Side chains at the interface between a nanobody and MraZ

The binder, a nanobody, covered a helical stretch near the C-terminus of the transcriptional regulator MraZ from Flavobacteriales, along with the edge of a strand near its N-terminus. All structures and binding effects here were computed, and however plausible, none was measured.

Target: MAGLVGEFEVRLDSKGRFLFPSGLRKQLAPTAQRDFMLNKGFEDCLTLYPIMDWEKMSERLSKMNLFKPKNRMFYRLFHQGAKQVALDNAGRVLIPTAHAERIGLGQEVMLIAYNDRVEIWDKSKYFSMIEENITDFADLANEVMGDLDEPKE

Starting binder: QVQLQESGGGLVQPGGSLRLSCAASGRISFIYFMSWFRQAPGKEREFVAVAGFSKGKTFYADSVQGRFTVSRDDAKNTVYLQMNSLKPEDTAVYYCAILAVVGEPPSRIYWGQGTQVTVSS

Predicted complex (target, then binder):
């Protein structure tokens, strides 16, 4: 299976749960459908890994030279606040209160899927981050168009 | 499916003004950026202006700064380019482009068909 892809808007219920998007769930391998590892991301977000992808990354990290300070910092951040979560019978994921508070997560949430992970962002913070890169959009849009597609005529 | 319809192009004398508009239609869930690019004959397409979704969040190419104003009307999914103090160098086909989520993610860049602006005596 190719890596995960997509942006999904979800809303937390009063208990801090969101419905896992069907378009994202369809991208998961049948053996990896229900269990995830949630941790603090390196940015102002949370990161959700299908449990098998987490296990692969943990195996790779176990081989790092932890006498190097940068490697220790990365290892610590990768495991920071790690908590296994699962879909409930209704297909929802609970975001623990402590994780939500750490990133200031409101009820409107963006899920950003790519590669082996799903980032979980407060919607307002995500939109602001995108807008702060408005100058990069100008350069990126022109470069991407040059490599991929022409304007429609 | 998304369609972008530019309008407002035409022939104008140096020093004149034109206002371009581009309406986006289709199953658009959210538009992050609405922008204008242009391509003069024999040249590469270049960036002109972009508006973010927050009020007043804009960015302009140096060549148009102070003369052009980009704005958007989110109720109509429409971006405008007010072009003042036009110069012969502004002659080009102007394209609108948006970064948007259409239906379901991911967001993508969508382009219009272009409208001709000619600045000549």

Numbering runs sequentially along each chain, without an antibody scheme. Replaced residues always belong to the binder, and the residues they touched belong to the target. Each mutant was made from, and compared with, the best design so far.

The first mutant combined Ser35Ile in CDR1 with Ser107Gly in CDR3, where the serines had grazed Phe137 and Glu7, respectively. The pair was expected to lower affinity. No reliable pose emerged, so the cause stayed open.

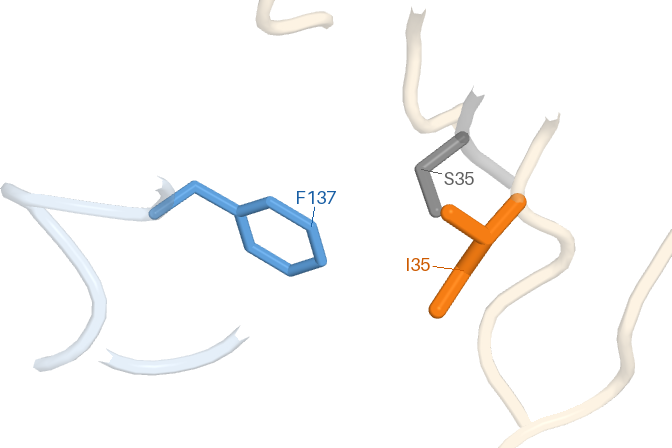
Ser35Ile beside target Phe137, with the old side chain gray, the new one orange and target residues blue. Each close-up shows one of several predicted models, with close polar atoms joined by dashes; the text counts only contacts that most of the models share.

Next came Phe33Tyr in CDR1 and Pro106Ser in CDR3. Phe33 had packed against Ile130, Glu131, Ile134 and Phe137, while Pro106 had brushed Glu7. These replacements were predicted to leave the binder binding less tightly. The pose was uncertain, though a hydroxyl may have suited that largely hydrophobic patch poorly.

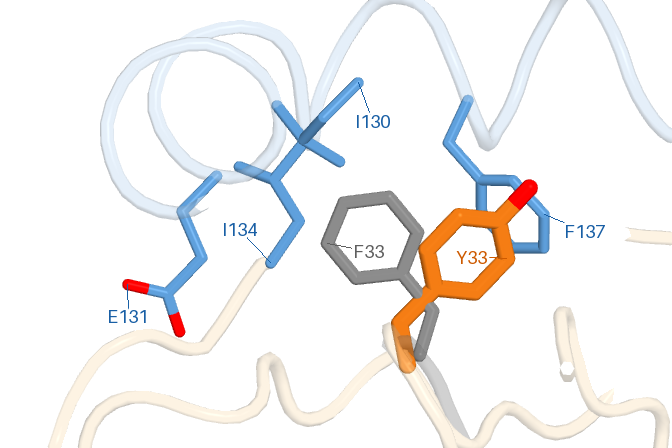
Phe33Tyr, laid onto the earlier pose, with target Ile130, Glu131, Ile134 and Phe137.

Tyr32Ile, Gly52Gln and Pro105Ser changed all three loops. Tyr32 had rested on Tyr126, Phe127 and Ile130, Gly52 had skimmed Glu131 and Ile134, and Pro105 had lain against Gly6 and Glu7. The combination was a predicted loss for binding. Without a dependable pose, no single replacement could be blamed.

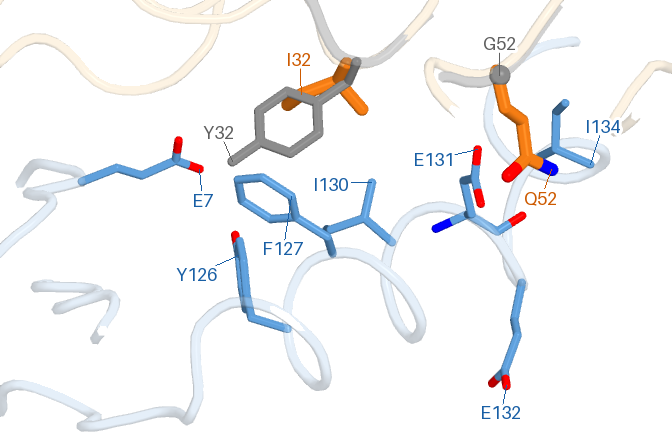
Tyr32Ile and Gly52Gln, laid onto the earlier pose, near target Tyr126, Phe127, Ile130, Glu131 and Ile134.

Phe33Trp enlarged the ring beside Ile130 and Phe137, and Phe53Met replaced a CDR2 ring that had touched Phe127 and Glu131. Together they were expected to lower affinity. Tryptophan may have been too bulky, but the model could not place the binder with confidence.

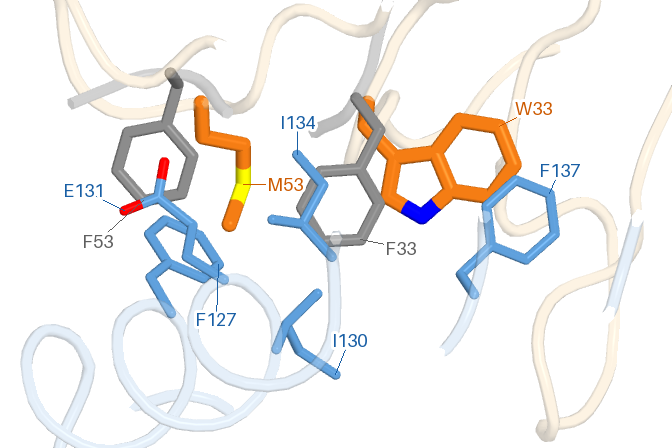
Phe33Trp and Phe53Met with target Phe127, Ile130, Glu131, Ile134 and Phe137.

Val50Lys, Ala51Leu and Lys57Glu all fell in CDR2. Val50 had packed on Ile134 and Phe137, Ala51 had grazed Ile134, and Lys57 had leaned on Glu131 and Ile134. The mutant was predicted to bind less tightly. Its pose was unresolved, but burying lysine among hydrophobic residues and setting glutamate beside glutamate could both have been costly.

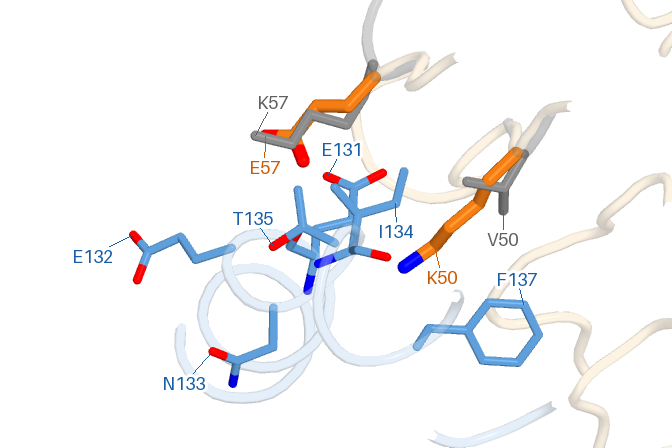
Val50Lys and Lys57Glu, laid onto the earlier pose, near target Glu131, Ile134 and Phe137.

Phe33Ala, Phe53Lys and Pro105Leu removed the two rings flanking Glu131 and the proline on Gly6 and Glu7. The set was predicted to be roughly binding-neutral and was not kept. With no trustworthy pose, contacts could not explain why losing both rings cost so little.

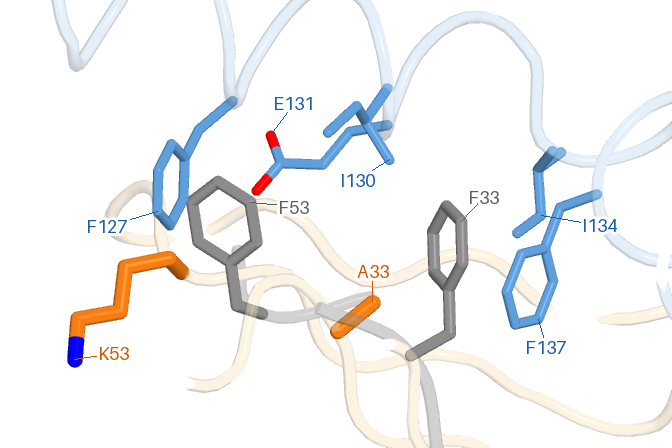
Phe33Ala and Phe53Lys with target Phe127, Ile130, Glu131, Ile134 and Phe137.

Leu99Met and Pro105Ile altered CDR3, where leucine had touched Phe137 and proline the strand edge. They were expected to lower affinity. Both stayed hydrophobic, and no firm pose was available to suggest a reason.

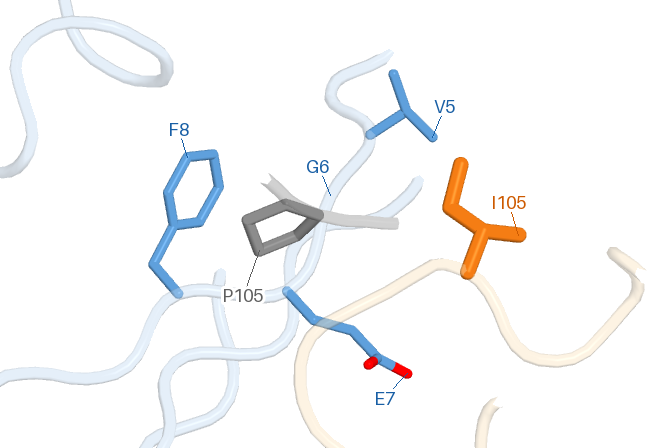
Pro105Ile, laid onto the earlier pose, beside target Val5, Gly6, Glu7 and Phe8.

Phe53Lys, Ser54Tyr and Lys55Leu rewrote the tip of CDR2. Phe53 had packed on Phe127 and Glu131, it and Ser54 had hydrogen-bonded to Glu131, and Lys55 had lacked a steady partner. The trio was predicted to leave the binder binding more tightly, and this mutant became the best design so far. Tyr54 covered Lys123, Ser124 and Phe127, and Leu55 met Ser128 and Glu131. The binder's backbone from 53 through 57 now hydrogen-bonded to Glu131. Cradling that carboxylate while keeping a ring on Phe127 may have accounted for the gain.

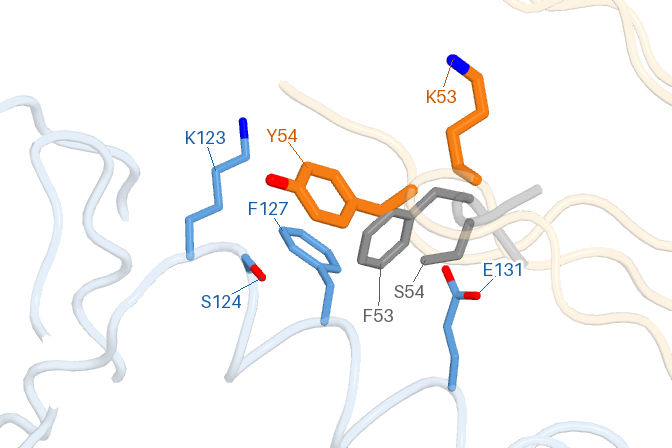
Ser54Tyr and Phe53Lys, with the old binder laid onto the new pose, near target Lys123, Ser124, Phe127 and Glu131.

Val101Arg and Pro105Arg followed in CDR3. Val101 had only brushed Glu7, whereas Pro105 had lain along Gly6, Glu7 and Phe8. The pair was a large predicted gain for binding and was carried forward. Arg101 formed salt bridges with Glu7 and Glu9, while Arg105 hardly reached the target. The binder's Glu104 also paired backbone to backbone with Glu7. Positive charge plausibly complemented this acidic strand, although neither arginine was tested alone.

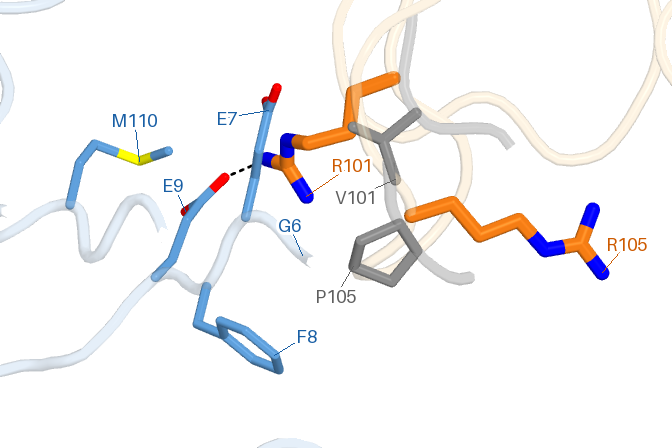
Val101Arg and Pro105Arg beside target Gly6, Glu7, Phe8 and Glu9.

Tyr32Phe, Gly52Tyr and Tyr54Asp came together. Tyr32 had sat on Tyr126, Phe127 and Ile130, Gly52 close to Glu131 and Ile134, and Tyr54 on Ser124 and Phe127, with hydrogen bonds to Ser124 and Glu131. The replacements were expected to lower affinity sharply. No convincing pose remained. Crowding at 52, or an aspartate near the target's Glu131, might have disrupted the loop.

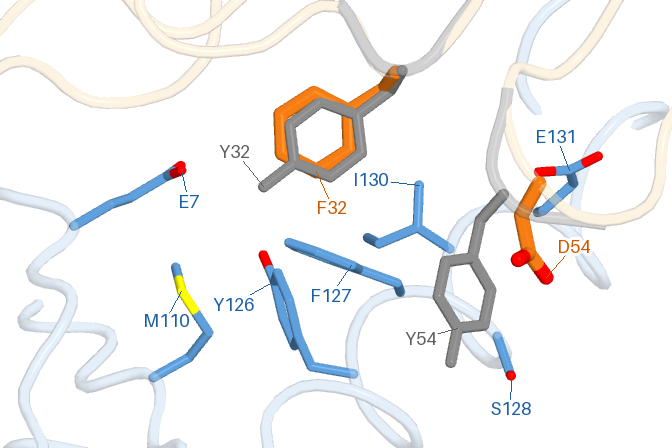
Tyr54Asp and Tyr32Phe, laid onto the earlier pose, near target Tyr126, Phe127, Ile130 and Glu131.

Ser35Arg and Val50Ala changed two residues that had packed on Phe137, with Val50 also touching Ile134. The mutant was predicted to bind far less tightly. The pose was unreliable, but arginine may have found no room, and alanine may have left a gap.

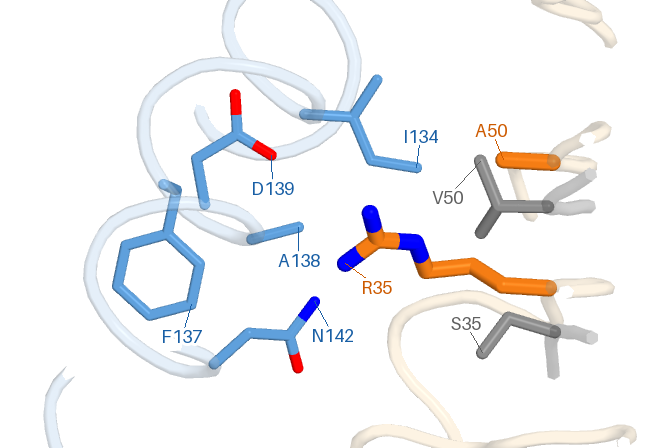
Val50Ala and Ser35Arg near target Ile134, Phe137 and Ala138.

Tyr32Phe returned with Ser35Gly, trimming the ring on Tyr126, Phe127 and Ile130 and the serine on Phe137. The pair was predicted to be about binding-neutral and was set aside. Phe32 kept all those neighbors, and as position 35 lost contact, the binder's Phe37 reached Phe137. Neither hydroxyl seemed essential, which cast suspicion for the earlier loss on Gly52Tyr or Tyr54Asp.

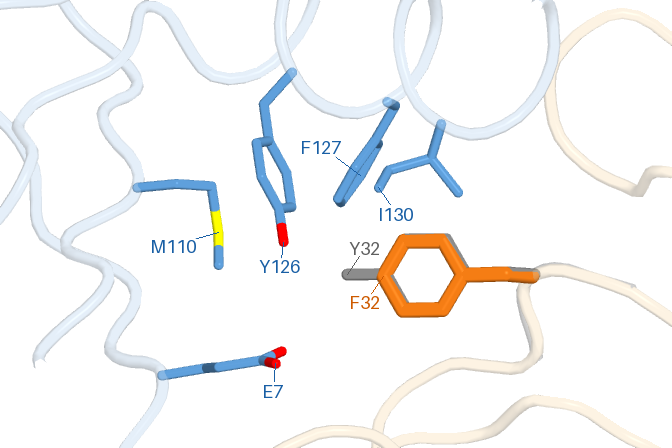
Tyr32Phe against target Tyr126, Phe127 and Ile130.

Phe30Tyr, Phe59Leu and Ser107Thr made one change per loop. Phe30 had touched Phe127, Phe59 had spanned Ile134, Thr135 and Ala138, and Ser107 had hydrogen-bonded to Glu7. The set was expected to raise affinity and became the best design so far. Tyr30 and Thr107 preserved their contacts, Leu59 gave up Ala138, and the binder's Arg101 lost its salt bridge to Glu7. These contacts did not explain the improvement.

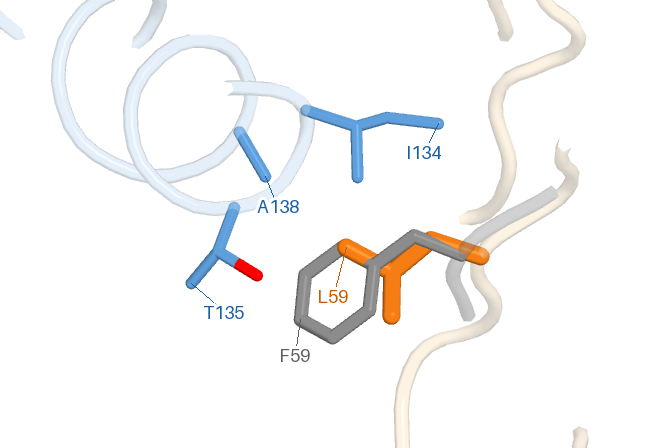
Phe59Leu beside target Ile134, Thr135 and Ala138.

Thr58Leu, Leu99Tyr and Ile109Val were tried next. Thr58 had grazed Ile134, Leu99 had packed on Phe137, and Ile109 on Phe137 and Ala141. The mutant was predicted to bind about as tightly as before, and the replacements were dropped. Leu58 stayed peripheral, Tyr99 added Ile130, and the binder's Arg108 formed a salt bridge with Glu150, but Val109 nearly lost contact. Gains and losses may have cancelled.

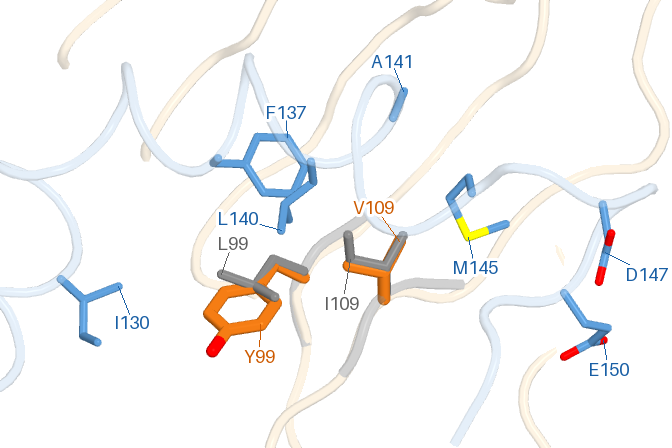
Leu99Tyr and Ile109Val near target Ile130, Phe137, Ala141 and Glu150.

Gly56Ser and Arg105Asn replaced a glycine whose backbone bonded to Glu131 and an arginine that skimmed Glu7. They were predicted to be essentially binding-neutral and were not retained. Both contacts persisted, as might be expected when side chains contribute little. This hinted that Arg101 was the more useful of the two added arginines.

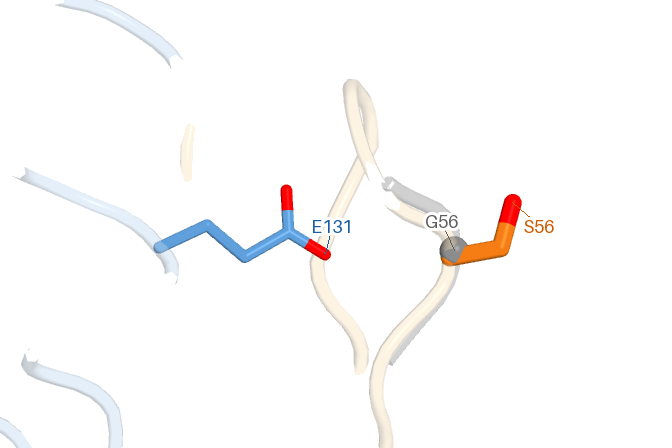
Gly56Ser beside target Glu131.

Another mutant carried Gly52Tyr, Glu104His and Pro106Lys. Gly52 had barely met Glu131, Glu104 had paired with the Glu7 backbone and touched Phe8, and Pro106 had rested on Val5. The set was expected to lower affinity greatly. His104 kept the pairing, but Lys106 left Val5, and Tyr52 pressed on Glu131 and Phe137. The pose shifted, and the binder's Phe33 lost Ile130 and Glu131. The new ring at 52 may have acted as a wedge.

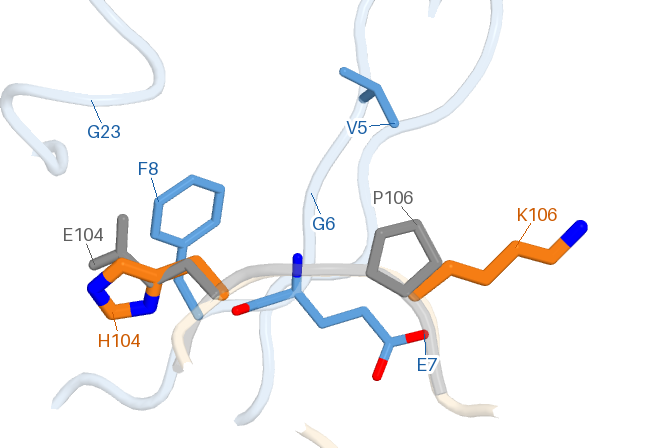
Glu104His and Pro106Lys along target Val5, Gly6, Glu7 and Phe8.

Val50Leu, Lys57Tyr and Arg105Lys were also combined. Val50 had packed on Ile134 and Phe137, Lys57 had contacted Glu131 and formed a salt bridge with Glu132, and Arg105 had brushed Glu7. The mutant was predicted to bind far less tightly. It adopted a different pose, with Leu50 on Ile130 and Ile134, Tyr57 on Phe127, Ile130 and Glu131, and Lys105 free. Extra bulk at 50 and the missing charge at 57 were plausible causes.

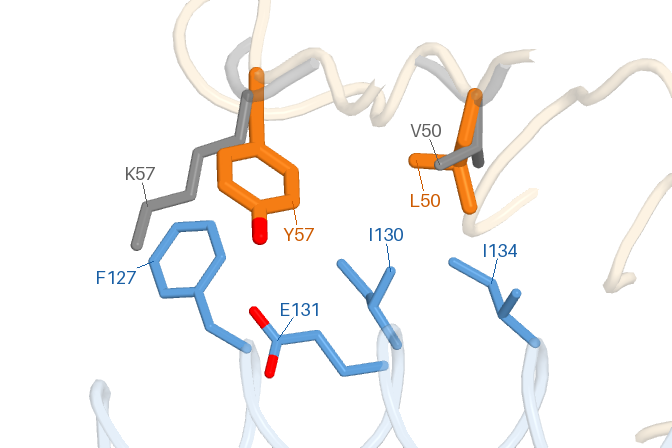
Lys57Tyr and Val50Leu, with the old binder laid onto the new pose, near target Phe127, Ile130, Glu131 and Ile134.

The best design overall carried Phe30Tyr, Phe53Lys, Ser54Tyr, Lys55Leu, Phe59Leu, Val101Arg, Pro105Arg and Ser107Thr. It was predicted to bind far better than the starting design, with a confidently modelled interface.

Final binder: QVQLQESGGGLVQPGGSLRLSCAASGRISYIYFMSWFRQAPGKEREFVAVAGKYLGKTLYADSVQGRFTVSRDDAKNTVYLQMNSLKPEDTAVYYCAILARVGERPTRIYWGQGTQVTVSS

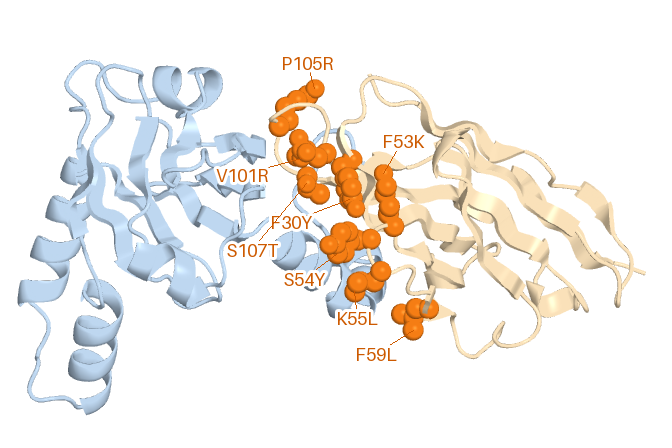
The final complex, with the target pale blue, the binder pale orange and side chains that differ from the start as orange spheres.

The predictions favored a binder that met three parts of MraZ. The target's hydrophobic face, formed by Tyr126, Phe127, Ile130, Ile134 and Phe137, took aromatic rings at binder positions 30, 32, 33 and 54, with valine at 50 and leucine at 59. The target's Glu131 and Glu132 suited the backbone of binder residues 53 to 57 and a lysine at 57. The acidic strand bearing Glu7 and Glu9 suited arginine at binder position 101, backbone pairing at 104 and a hydroxyl at 107.

The predictions disfavored mutants that enlarged binder positions 33, 35 or 52, replaced Val50 or Lys57, or put an acidic side chain at 54. Because replacements always came in groups, these preferences remained inferences about each position.